# Side-chain swaps in a minibinder against a DUF218 domain-containing protein

The target is a DUF218 domain-containing protein from the Parcubacteria group: MAEKDALVVVFGYGCHLTESMRRYLDRVVSFVERNNVVAIIVTGGYTNRKSAPGISEAGMMAAYLKKQGVTVPILLEKMAVTTNENLRGVARIANERRLSDRRVVVFCDNARGLKVKILARLILGHWPEIKTHKLTKGLAAKIKQLVIATPLDVLASQFPFFERMELRRKEHIMNNS

The starting binder has 69 residues: MKLTDEIKTMVAAAIAFPLKRLKRRGGKLSDRDQDDLLKLAADQLRDADGADDEDIDEVIDMIREILRQ

The site is largely helical. Target L114, I118, L122, W127, L146, V147, P151 and V154 form a hydrophobic surface, accompanied by polar groups such as K117, K142 and Q158. The binder meets it with helices 1 and 2 and nearby loops. Below, residues numbered above 100 belong to the target and the rest to the binder.

Every structure and binding outcome here is computed, not measured. Each variant is made from, and compared with, the best design so far, called the baseline.

## Helix 2 at target L114 and W127

The first variant swaps L to F at position 37, where leucine packs against target L114, K117 and W127. Computed binding goes down sharply. The ring touches L114 and I118 but loses K117 and W127, suggesting that it fits this space less well than leucine.

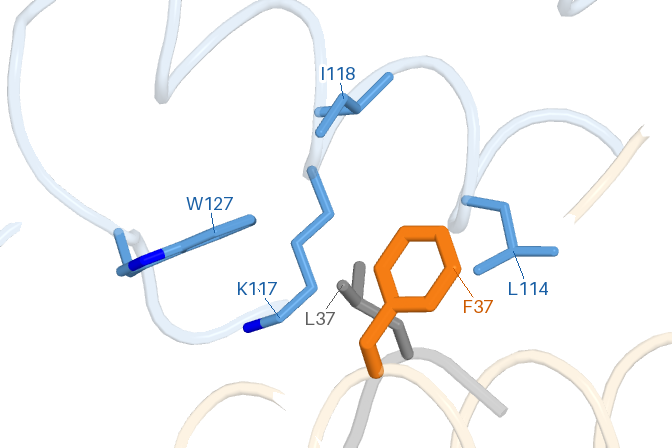
L to F at position 37 near L114, K117 and W127, with the old side chain gray, the new one orange and target residues blue. The close-ups each come from a single predicted structure, whose polar contacts are dashed; the text follows the consensus of the predictions, so the two can differ.

The next variant pairs L to H at position 37 with L to D at position 40, whose leucine lies against G113, L114, K117 and I130. The pair is predicted to be very damaging, and no reliable bound arrangement emerges. Polar groups are probably costly to bury here, though the two effects cannot be separated.

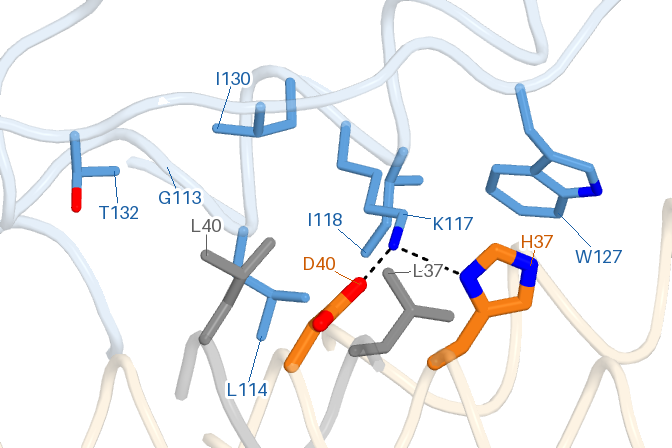
L to H at position 37 and L to D at position 40, near target L114, K117, W127 and I130.

## Helix 1 and the loop after helix 2

R21 donates a hydrogen bond to target Q158. Swapping R to K at position 21 is predicted to be harmless but brings no gain, so arginine stays. Lysine only grazes V154 and Q158, which suggests the hydrogen bond is dispensable.

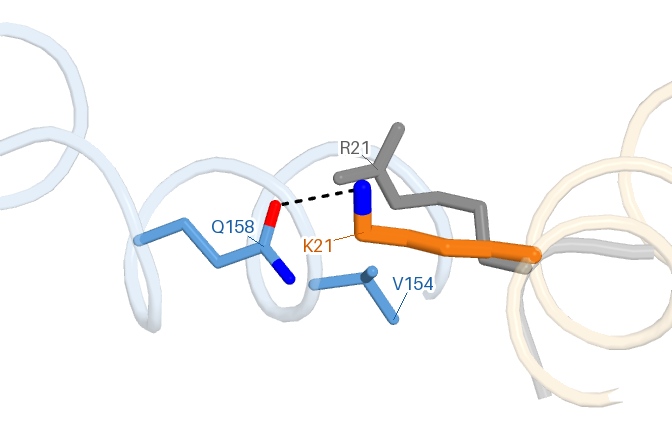
R to K at position 21, beside target V154 and Q158.

One variant combines A to G at position 14 with D to S at position 47. The alanine rests on target V147, and the aspartate forms a salt bridge with K142. Computed binding goes up, and both swaps enter the baseline. G14 hardly contacts the target, S47 hydrogen-bonds to K142, and binder V11 gains I143. Glycine may let helix 1 settle closer, but either swap could be responsible.

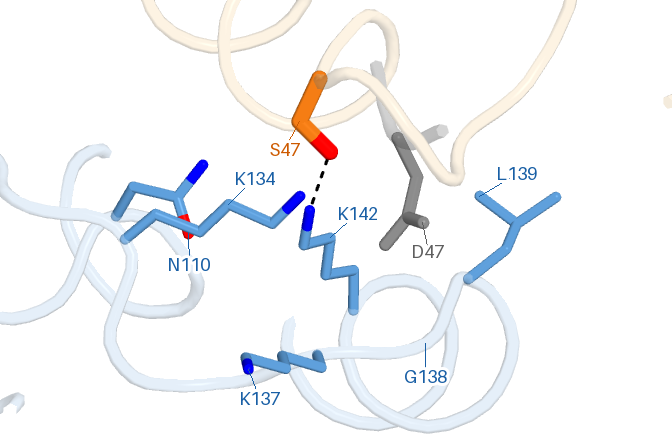
D to S at position 47, with target N110, K134 and K142.

## The W127 edge and the face of helix 1

In helix 2, D33 lies against target W127 and hydrogen-bonds to it. A swap of D to E at position 33 is predicted to be tolerated, without benefit, and is not kept. Glutamate preserves both interactions, so the extra length seems to matter little.

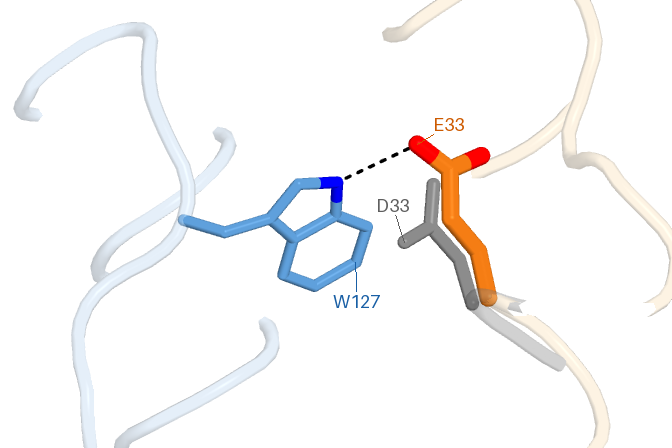
D to E at position 33, next to target W127.

G to F at position 14 replaces a residue that only brushes target L146, V147 and P151. The swap is predicted to be very harmful. The ring packs on V147, but binder V11 loses I143, as if the added bulk props the helix away.

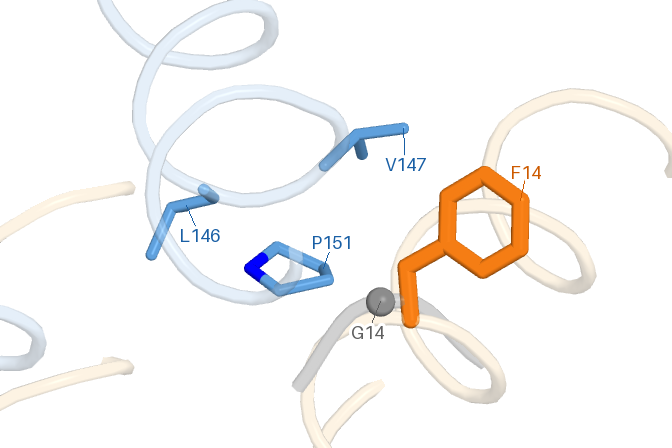
G to F at position 14, facing target L146, V147 and P151.

F17 covers target P151 and L155. With F to Y at position 17, computed binding goes down. Tyrosine holds no consistent contact, perhaps because its hydroxyl is ill suited to this nonpolar patch.

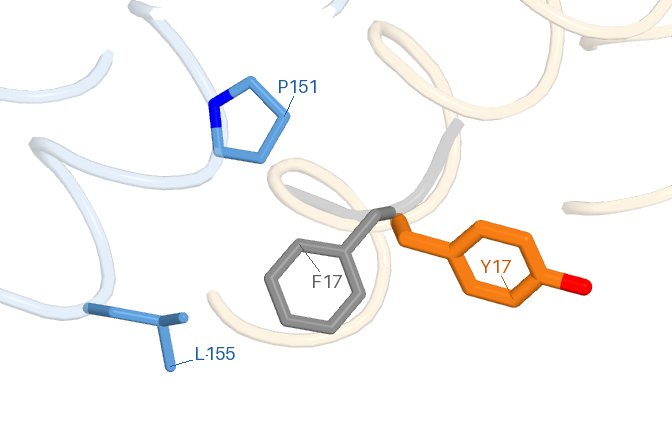
F to Y at position 17, near target P151 and L155.

Another variant swaps G to I at position 14, again opposite target L146, V147 and P151. This is predicted to be severely damaging, and the binder cannot be placed with confidence. Taken with the phenylalanine result, it suggests little room between the helices.

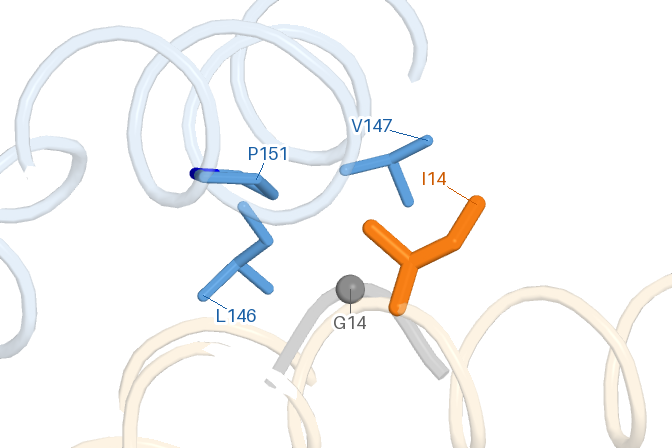
G to I at position 14, opposite target L146, V147 and P151.

## Packing along both helices

L to Y at position 37 comes with L to F at position 45. The first leucine touches target L114, K117 and W127, and the second L146. Computed binding falls steeply. F45 keeps L146, but Y37 retains only L114, and binder Q44 loses its packing on A111 and L146. The earlier ring at 37 makes tyrosine a suspect, although F45 may contribute.

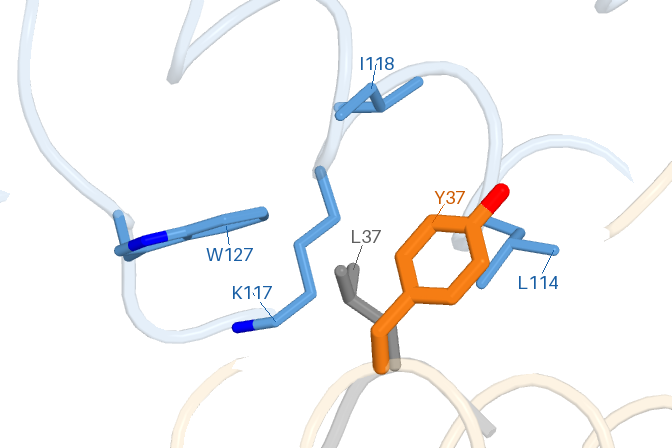
L to Y at position 37, among target L114, K117, I118 and W127.

The next variant swaps L to P at position 3 and R to N at position 21. L3 skims target L139 and I143, while R21 packs on V154 and bonds to Q158. The combination is predicted to be strongly harmful. N21 keeps both interactions, but P3 has no lasting contact, binder M1 loses L139 and I15 loses L114. Proline may disturb the start of the chain, though neither swap is tested alone.

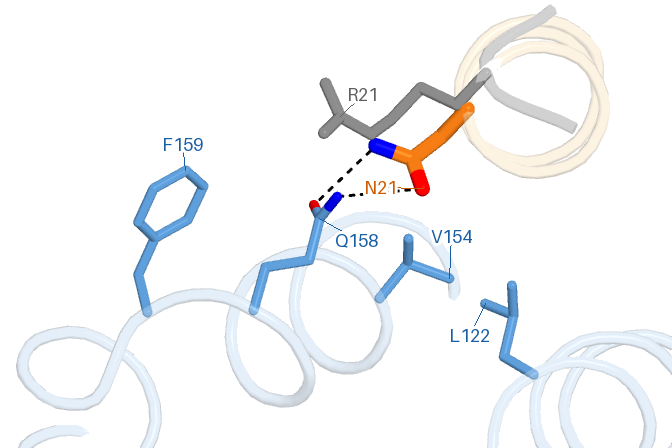
R to N at position 21, near target V154 and Q158.

L40 in this baseline lies against target L114 and K117. Swapping L to I at position 40 leaves computed binding about level, and leucine stays. Isoleucine touches the same residues plus G113, consistent with a site that accepts either aliphatic shape.

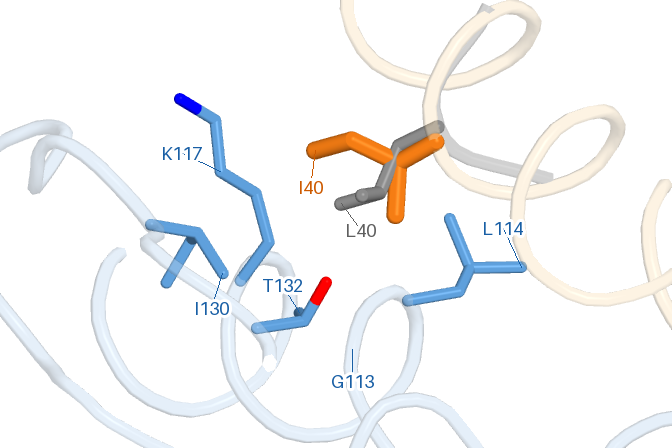
L to I at position 40, beside target G113, L114 and K117.

P to S at position 18 replaces a helix 1 proline that packs on target I118, T150 and V154. The swap is predicted to be advantageous and joins the baseline. Serine touches the target only lightly, while binder V11 gains L146. Restoring the backbone NH that proline lacks may let the helix form and seat better.

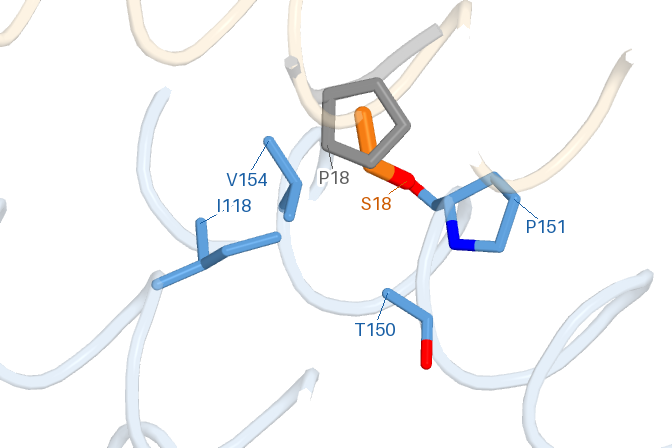
P to S at position 18, near target I118, T150, P151 and V154.

R to V at position 21 replaces the arginine that contacts target V154 and Q158. It is predicted to be harmless, with no advantage, and is not carried forward. Valine keeps only the V154 packing, further evidence that the Q158 bond contributes little.

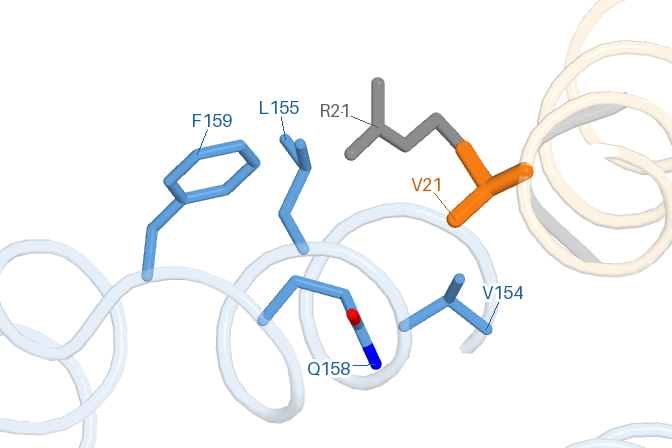
R to V at position 21, with target V154 and Q158.

## Helix 3

D to S at position 55 alters a residue with no sustained target contact. Computed binding rises, and the swap is adopted. Serine makes no steady contact either. Elsewhere, binder S47 gains a backbone hydrogen bond to K142, and D49 loses K134 and G138. These shifts do not clearly explain the gain.

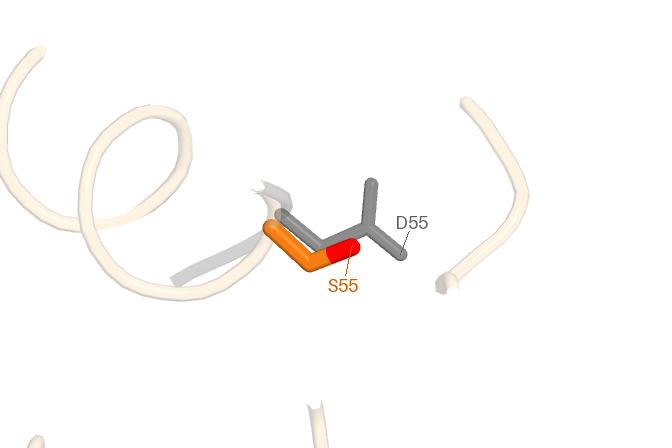
D to S at position 55, with no target residue close enough to draw.

## The end of helix 1 and the loop near target K142

F to L at position 17 is paired with G to N at position 26. F17 packs on target P151 and L155, and the G26 backbone hydrogen-bonds to R121. The pair is predicted to be tolerated, and the baseline is unchanged. L17 keeps only P151, while N26 packs on R121. Both swaps may be neutral, or they may offset each other.

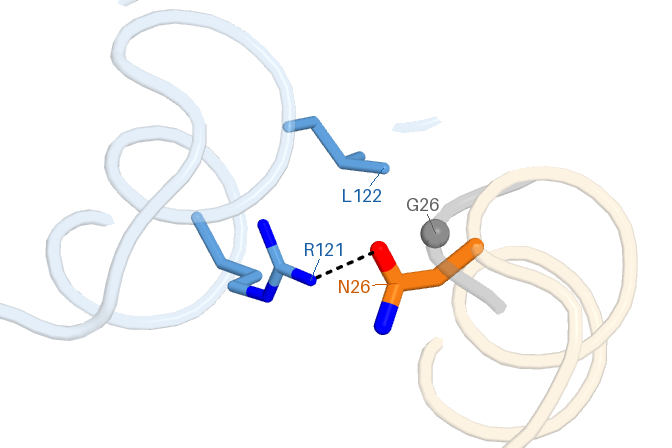
G to N at position 26, beside target R121 and L122.

L22 nestles against target I118, R121 and L122. With L to D at position 22, computed binding drops sharply. Aspartate scarcely reaches R121, L122 or W127, and the nearby positive charge apparently cannot make up for the lost hydrophobic packing.

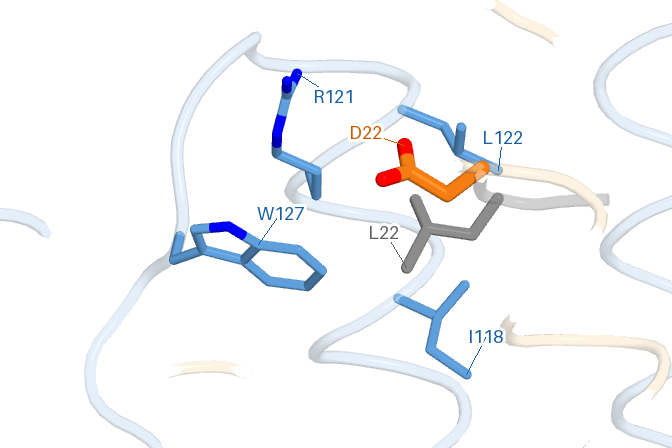
L to D at position 22, near target I118, R121, L122 and W127.

D to Y at position 49 replaces a loop residue that now has no stable target contact. The swap is predicted to be highly damaging. Tyrosine packs on K142, I143 and L146 and bonds to the K142 backbone, but binder V11 loses I143, and S47 loses its bond to N110 and its backbone bond to K142. The new contacts seem to displace more useful ones.

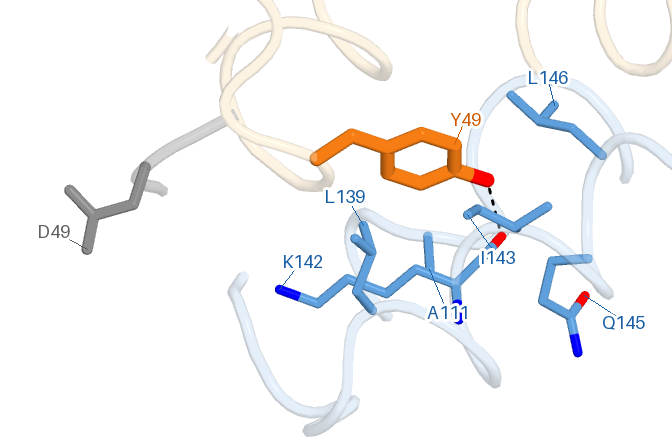
D to Y at position 49, with the old binder laid onto the new pose near target K142, I143 and L146.

## The interface as a whole

The best design carries A to G at position 14, P to S at position 18, and D to S at positions 47 and 55. Its computed binding is far above that of the start, and its interface is modelled with confidence.

Its sequence is: MKLTDEIKTMVAAGIAFSLKRLKRRGGKLSDRDQDDLLKLAADQLRSADGADDESIDEVIDMIREILRQ

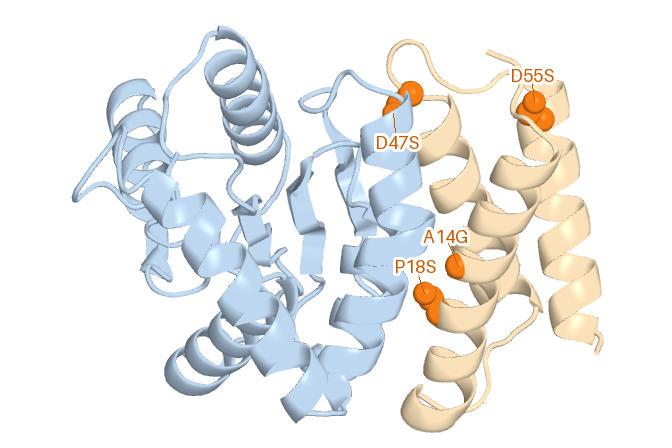
The final complex, with the target pale blue, the binder pale orange and side chains that differ from the start as orange spheres.

The predictions favor a hydrophobic face with leucine at binder positions 22 and 37, leucine or isoleucine at 40, and phenylalanine over tyrosine at 17. V11, I15, L19 and L45 complete that face, while Q44 bonds to the target backbone at A111 and L114, though none of these is varied alone. Helix 1 appears to need a very small residue at 14 and does better with serine than proline at 18.

At the edges, the models accept arginine, lysine or valine at 21 and either acid at 33. They favor serine at 55 and, together with G14, serine at 47 beside target N110 and K142. They disfavor bulk at 14, aromatic rings at 37, tyrosine at 49 and acidic groups in the hydrophobic face. Throughout, preserving the fit of the two helices appears to matter more than adding contacts.